The target is a DUF424 family protein from Archaea.

Target sequence: MSSMRCEKTGETRMNFIVCAKQGPHANILVVTDADLIGKVIEEGKLQLDLTKKFYQGEEKTKDKVKVMLSTCSHLHLTGKGAVAIGVEMELVNSDKILYVNGVPHAQVIVEN

Starting minibinder sequence: RRIYNIPPPPGIKEKGKVDEETFDRWLNAVRKILEKELSEEKADEIVEDLKEIFKELWEELQQ

Predicted starting complex, target first:
């Protein structure tokens, strides 16, 4: 009984690759679904080339990503999981999500 | 707080190599969005951060 309830929380197992890019004034947090790293996703003229070094970073859980996003002012989110976190936290307007072959992407600036 | 959904950088909206003019047009589009409610100084800071950070991606796309 207890083991099956632990499996019901398995949806939090999806991991993300996170990189904080430092700018002259602030950082940008680049968050990508881990299973997308190393792929090239294309649709017409649109491309998500996740083979680029730009997307390399450290693996983080969903809970850790949520903490990091709560204190970051620039977000670059790629993938169903990453963008869903941004939508859940009311940082991403779902009307402004770009889709490339079904893969969502959003870029957001938060100004306090 | 204020939340700005900005257009994706050129490497996502266009396959292949991205010329400097296209990159500059993207930065200017973001600046115009920000300047509607933010000071020119604050918009400049944000755009400068975007320029420096996404220059890395842009340079990779030229290879």
């Amino acid at each position: 009984m207890s083991s099956m309830r632990c499996e019901k929380t398995g949806e939090t197992r999806m991991n993300f690759i996170v990189c904080a890019k430092q700018g002259p004034h602030a950082n940008i947090l680049v968050v990508t679904d881990a299973d997308l790293i190393g792929k090239v996703i294309e649709e017409g003229k649109l491309q998500l080339d996740l083979t680029k070094k730009f997307y390399q970073g450290e693996e983080k859980t969903k809970d850790k990503v949520k903490v990091m996003l709560s204190t970051c002012s620039h977000l670059h989110l790629t993938g169903k999981g990453a963008v869903a976190i941004g939508v859940e936290m009311e940082l991403v307007n779902s009307d402004k999500i770009l889709y490339v072959n079904g893969v969502p992407h959003a870029q957001v600036i938060v100004e306090n | 707080r204020r939340i700005y959904n900005i257009p994706p950088p050129p490497g996502i909206k266009e396959k292949g190599k991205v010329d400097e003019e296209t990159f500059d047009r993207w930065l200017n589009a973001v600046r115009k969005i920000l300047e509607k409610e933010l000071s020119e100084e604050k918009a400049d800071e944000i755009v400068e951060d975007l320029k420096e950070i996404f220059k890395e991606l842009w340079e990779e796309l030229q290879q």

All the structures and binding outcomes described here are computed predictions, and none has been measured.

Trial 1. What does Arg1→Gln do at the binder's N-terminus?

Result: The modelled interface is about the same. Arginine rests against target Asn112, whereas glutamine lies against target Val110. Trading one neighbour for another brings no evident advantage, and the starting design remains the best design so far.

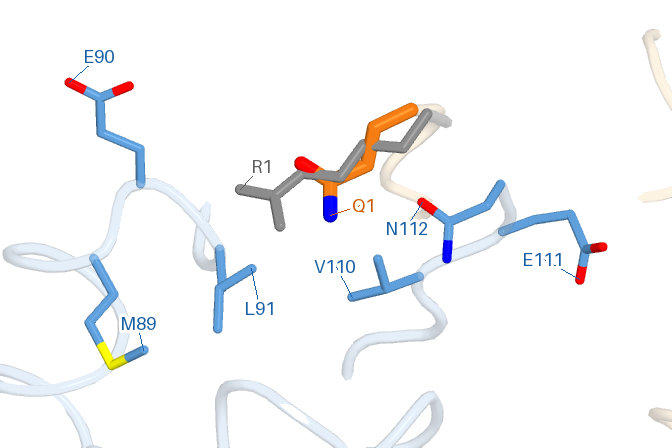
Arg1→Gln near target Val110 and Asn112, with the old side chain in gray, the new one in orange and target residues in blue. Dashes in these pictures mark polar contacts in a single prediction; the description keeps to bonds found in a majority of the models.

Trial 2. What happens when Glu48→Asp shortens an acidic side chain in the binder's second helix?

Result: The modelled interface holds steady, and the change is not kept. Glutamate touches target Pro24 and His25, while aspartate reaches only His25, so this contact with Pro24 seems dispensable.

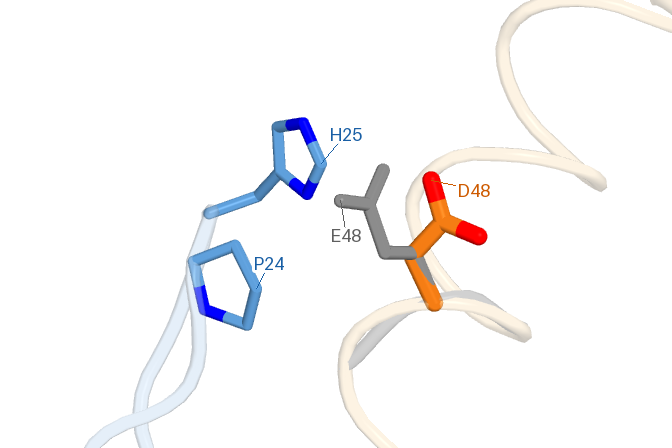
Glu48→Asp beside target Pro24 and His25.

Trial 3. How does Glu45→Thr fare, one helical turn earlier?

Result: There is little difference in the modelled interface, so binder Glu45 stays. Threonine still touches target His25, but the hydrogen bond from the binder's backbone to that histidine disappears, apparently at little cost.

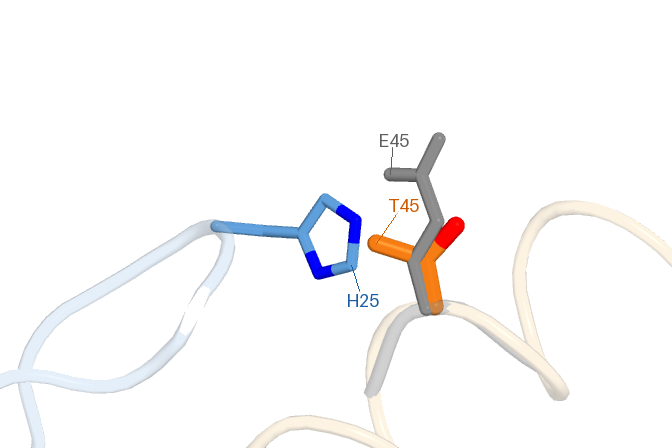
Glu45→Thr beside target His25.

Trial 4. What does trimming the same helix with Glu52→Ala do?

Result: The modelled interface stays level, and the change is set aside. Alanine meets target Pro24 as glutamate does, suggesting that this contact needs neither length nor charge.

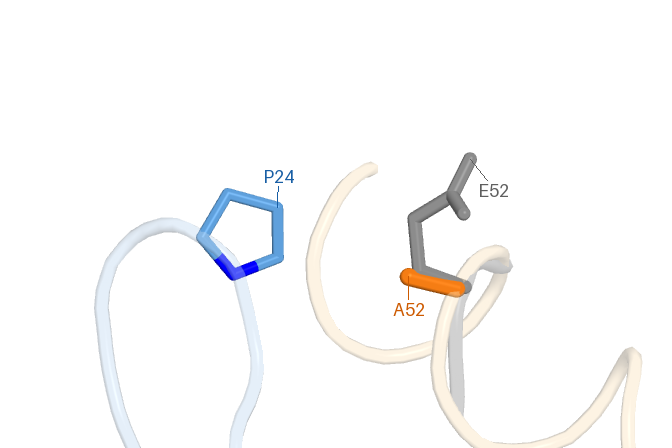
Glu52→Ala next to target Pro24.

Trial 5. What follows from Leu34→Asn in the binder's first helix?

Result: The modelled interface deteriorates sharply, and leucine stays. Binder Leu34 makes a hydrophobic contact with target Ile109. The variant cannot be placed reliably on the target, so its contacts are unknown. A polar amide may be poorly suited to this nonpolar spot, or may unsettle the binder's own fold.

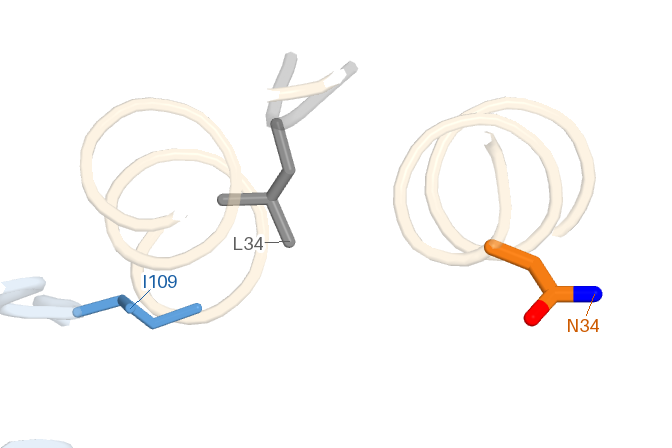
Leu34→Asn near target Ile109, with the variant overlaid on the earlier design's pose.

Trial 6. What is the combined effect of Leu38→Ala/Ile53→Ser/Leu57→His?

Result: The modelled interface deteriorates greatly, and all three changes are dropped. In the loop between the binder's helices, Ala38 loses leucine's contact with target Glu111. In the second helix, binder Ile53 lies across target Lys21, Gln22, Gly23, Ile28 and Phe54, of which the small, polar serine retains only Ile28. Binder His57 still meets target Lys52 and Phe54. Lost hydrophobic coverage at position 53 is a plausible cause, but no change is tested alone.

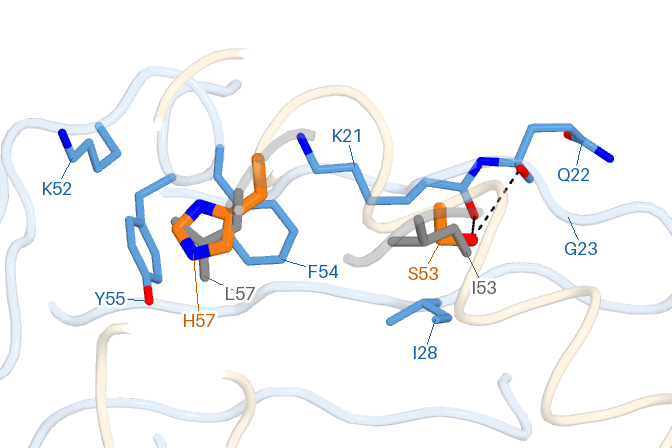
Ile53→Ser/Leu57→His among target Lys21, Ile28, Lys52 and Phe54.

Trial 7. Does adding a charge to the first helix with Asn28→Asp matter?

Result: The modelled interface is essentially unchanged, so asparagine remains. Neither side chain makes a lasting contact with the target, which probably explains the indifference.

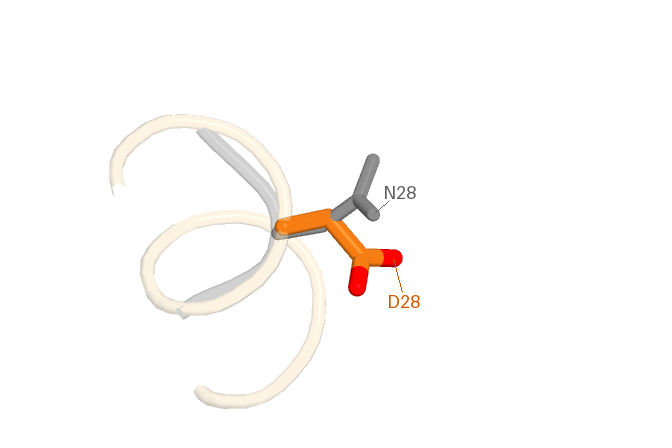
Asn28→Asp, with no target residue near enough to be drawn.

Trial 8. What if Leu61→Gly removes a side chain near the binder's C-terminus?

Result: The modelled interface is much as before, and the change is not adopted. Both residues only graze target Lys52, so there seems little to lose.

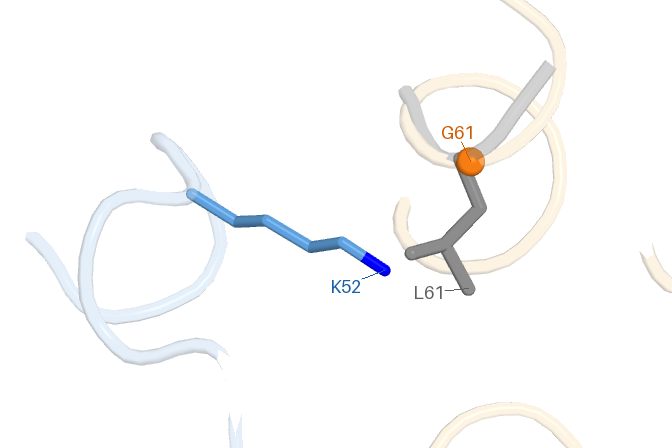
Leu61→Gly near target Lys52.

Trial 9. How does the design respond to Lys13→Gln/Glu48→Ser/Phe54→Ile?

Result: The modelled interface comes out about even, and nothing is carried forward. Binder position 13 stays at the fringe of target Lys45 and Leu46, while Ser48 replaces packing against target Pro24 and His25 with a hydrogen bond to His25. The binder's Phe54 contacts target Ile28, Phe54, His76 and Gln107, but isoleucine keeps only the target's Phe54. A smaller hydrophobic residue may suffice, or the accompanying changes may compensate.

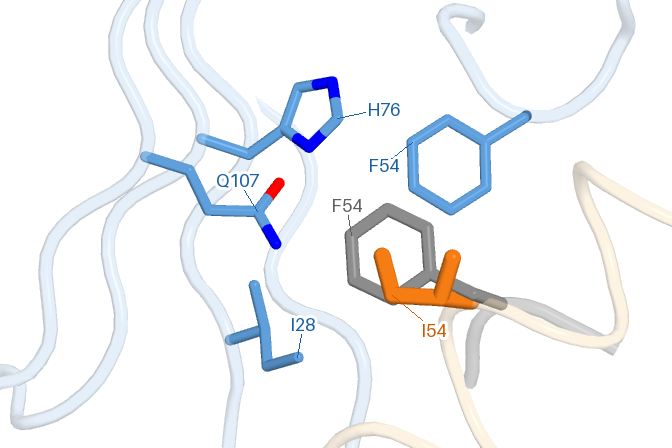
Binder Phe54→Ile facing target Ile28, Phe54, His76 and Gln107.

Trial 10. What does Leu34→Ile do in the first helix?

Result: The modelled interface neither improves nor deteriorates appreciably, and leucine is retained. Isoleucine only brushes target Ile109, yet it is tolerated where asparagine is not. Hydrophobic character therefore seems more important here than close contact with the target.

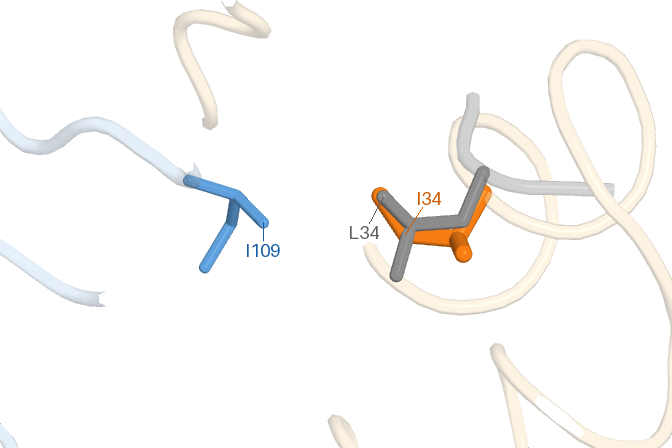
Leu34→Ile beside target Ile109.

Trial 11. What happens when Asp49→Glu lengthens an acid in the second helix?

Result: The modelled interface deteriorates, so aspartate stays. Binder Asp49 nestles against target Gly23, His25 and Ala26, hydrogen bonding to the backbone of the latter two and to the His25 side chain. Glutamate keeps only its contact with His25 and the bond to that residue's backbone. The charge is identical, so the extra carbon probably moves the carboxylate out of register with this target loop.

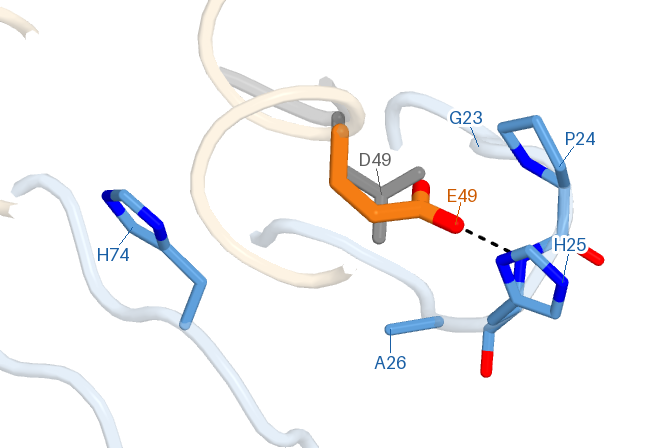
Asp49→Glu beside target Gly23, Pro24, His25 and Ala26.

Trial 12. What comes of Arg1→Phe/Arg2→Lys/Phe54→Val?

Result: The modelled interface deteriorates severely, and the set is discarded. Binder Phe1 still touches target Asn112, and Lys2 preserves the backbone hydrogen bond with target Glu111. Binder Val54, however, has no stable contact with the target. Valine may be too short for a patch that isoleucine still partly reaches, although the N-terminal changes could also contribute.

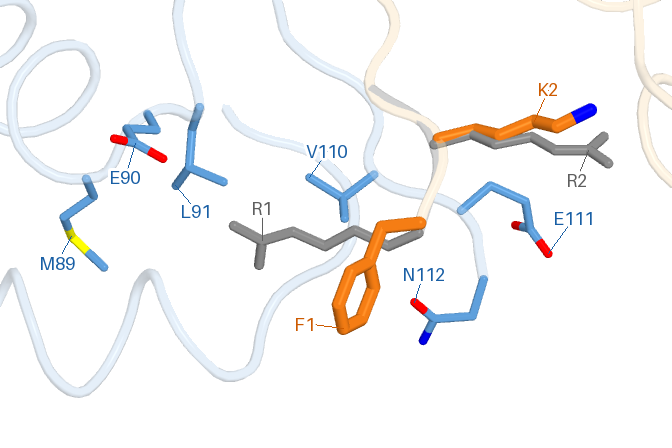
Arg1→Phe/Arg2→Lys near target Val110, Glu111 and Asn112.

Trial 13. How does Tyr4→Phe/Asn5→Gln/Lys42→Arg fare?

Result: The modelled interface improves, and this becomes the best design so far. In the binder's strand, Phe4 keeps the backbone pairing with target Ile109 but loses tyrosine's packing there. Binder Gln5 preserves a hydrogen bond to the backbone of target Asn93, adds one to that of Lys96, and lies against target Lys96 and Val108 instead of Asn93 and Lys96. In the second helix, Arg42 maintains the salt bridge with target Glu111. Glutamine's longer reach may explain the gain, but the three changes cannot be separated.

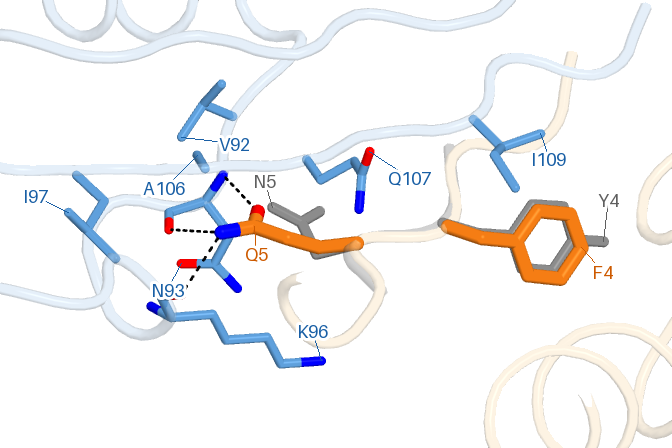
Tyr4→Phe/Asn5→Gln alongside target Asn93, Lys96 and Ile109.

Trial 14. What does Arg1→Tyr/Ile46→Tyr/Glu60→Asn do to this new design?

Result: The modelled interface deteriorates, and none of the changes is kept. Binder Tyr1 still meets target Asn112. In the second helix, Tyr46 retains target Ile109 and adds contacts with His74 and Glu111, hydrogen bonding to the latter, while binder Arg42 loses its packing against that glutamate. Binder Asn60 touches only target Lys52, giving up hydrogen bonds to the backbone of target Lys53 and Phe54. Those lost bonds, or crowding by Tyr46, may outweigh the added contacts.

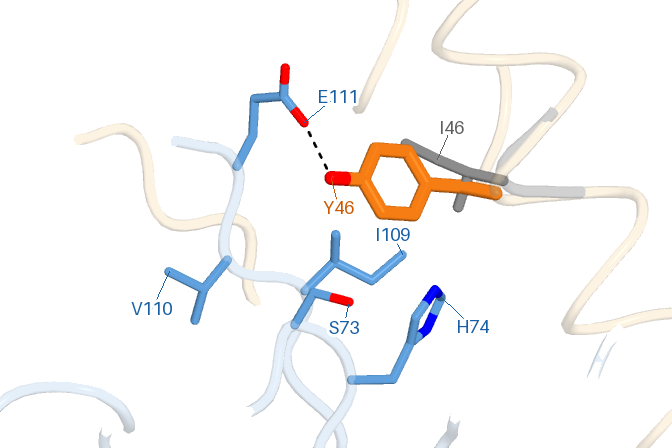
Ile46→Tyr among target His74, Ile109 and Glu111.

Trial 15. What is the effect of Lys13→Ser in the loop after the binder's strand?

Result: The modelled interface improves, and serine joins the best design so far. Like lysine, it only skims target Lys45 and Leu46, so the contacts do not explain the gain. Removing a positive charge near target Lys45 is not a sufficient explanation, since glutamine does that too, with no gain in the combination of trial 9.

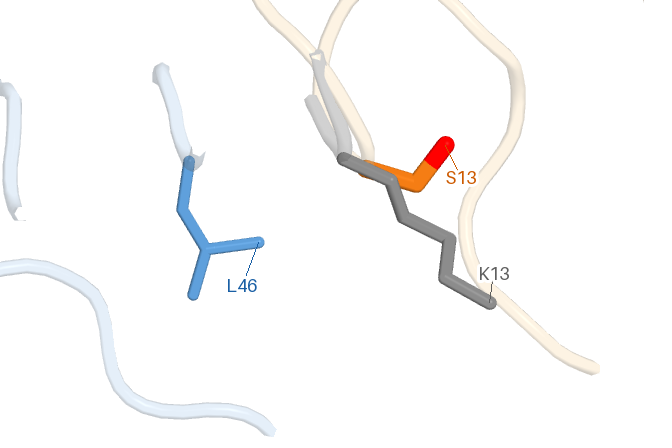
Lys13→Ser near target Leu46.

Trial 16. What if Glu60→Gln removes a charge late in the second helix?

Result: The modelled interface holds level, and glutamate stays. Glutamine keeps the contacts with target Lys52 and Lys53 and the hydrogen bonds to the backbone of target Lys53 and Phe54. Since the shorter asparagine loses those bonds, reach appears to matter more than charge.

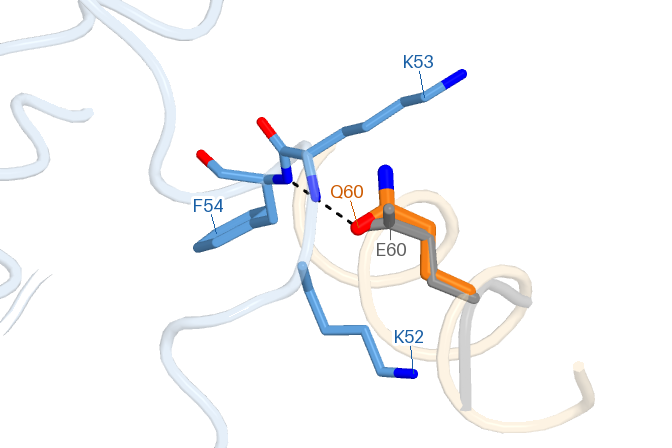
Glu60→Gln beside target Lys52, Lys53 and Phe54.

Trial 17. How does the binder's strand respond to Gln5→Trp?

Result: The modelled interface is about the same, so glutamine remains. Tryptophan still touches target Lys96 and bonds to its backbone, but lets go of target Asn93 and Val108. This tolerance cautions against crediting the gain in trial 13 to glutamine's particular fit.

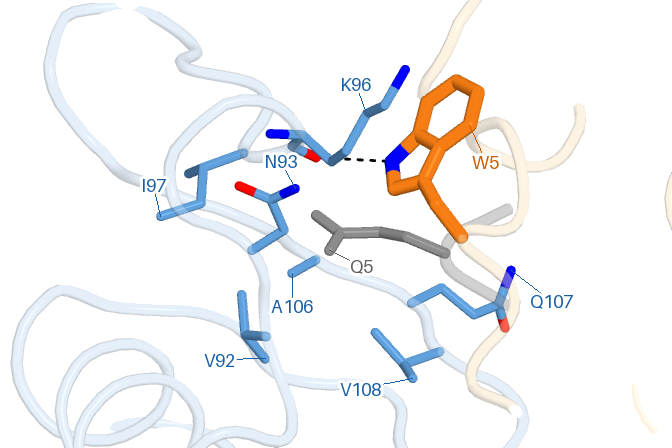
Gln5→Trp near target Asn93, Lys96 and Val108.

Trial 18. What does Glu52→Val/Glu60→Gln/Leu61→Ile do along the second helix?

Result: Little changes in the modelled interface, and the set is not adopted. Binder Val52 still meets target Pro24, Gln60 preserves the bonds to the target backbone, and Ile61 is only marginally in reach of target Lys52. This agrees with the single changes at these positions.

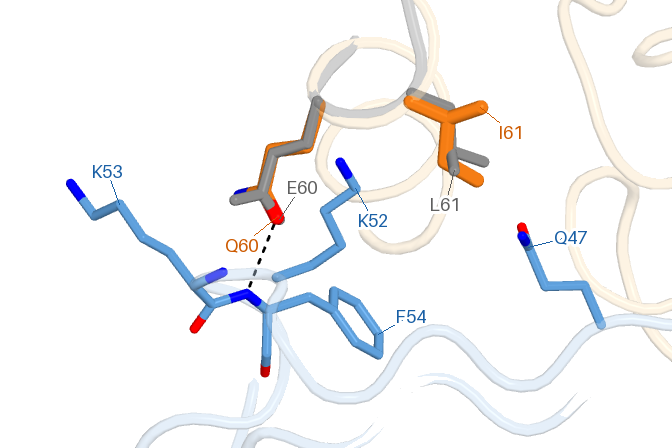
Glu60→Gln/Leu61→Ile near target Gln47, Lys52, Lys53 and Phe54.

Trial 19. What follows from Pro8→Asn/Leu34→Gln/Glu45→Ala?

Result: The modelled interface deteriorates steeply, and the changes are rejected. Binder Asn8 still touches target Leu98, and Ala45 keeps both its contact with target His25 and its backbone hydrogen bond to it. Binder Gln34 scarcely reaches target Ile109. A polar residue at position 34 is again a suspect, though losing proline's rigidity in the loop could also matter.

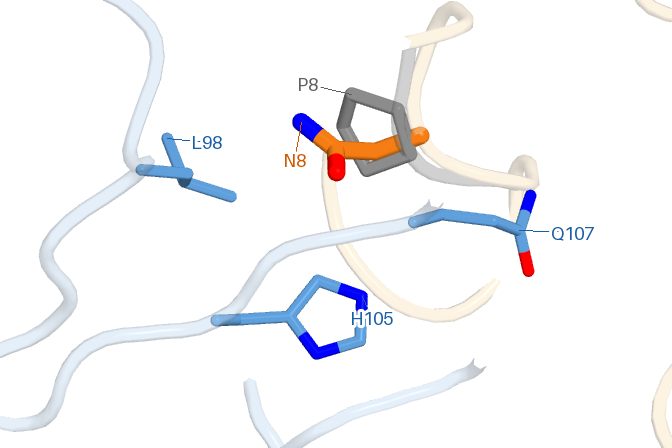
Pro8→Asn among target Leu98, His105 and Gln107.

The best design overall carries Tyr4→Phe/Asn5→Gln/Lys13→Ser/Lys42→Arg. Its modelled interface is confidently predicted and improves greatly on that of the starting design.

Final sequence: RRIFQIPPPPGISEKGKVDEETFDRWLNAVRKILEKELSEERADEIVEDLKEIFKELWEELQQ

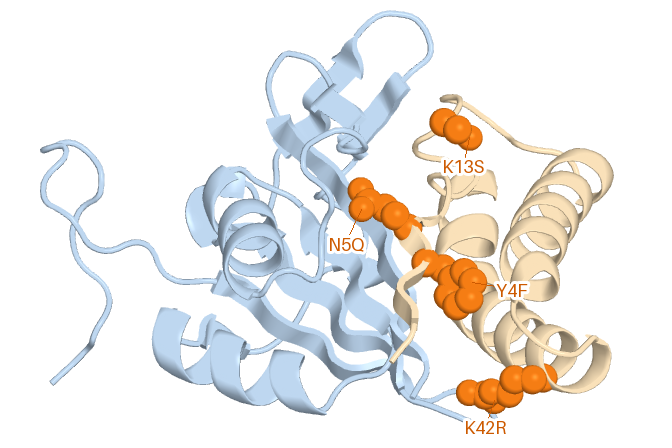
The whole final complex, with the target in pale blue, the binder in pale orange and side chains that differ from the start as orange spheres.

Against this target, the predictions favor a binder strand whose positions 2, 4 and 6 pair through the backbone with target Glu111, Ile109 and Gln107. The following loop holds target Gln47 through binder Ile12, and target Glu42 and Lys45 through binder Lys15. Binder Phe4, Gln5 and Arg42 are favored as a group, and Ser13 individually, for reasons its contacts do not reveal.

On the binder's helices, the predictions favor leucine or isoleucine at position 34, aspartate at 49 to fit the target's His25 loop, and sizeable hydrophobic side chains at 53 and 54 over target Ile28 and Phe54. Glutamate or glutamine at 60 reaches the backbone of target Lys53 and Phe54. Binder positions 28, 48, 52 and 61 tolerate the substitutions tried.

The predictions argue against a polar amide at binder position 34 and a longer acid at 49. Less certainly, because these come only in combinations, they also disfavor serine at 53, valine at 54, tyrosine at 46 and asparagine at 60.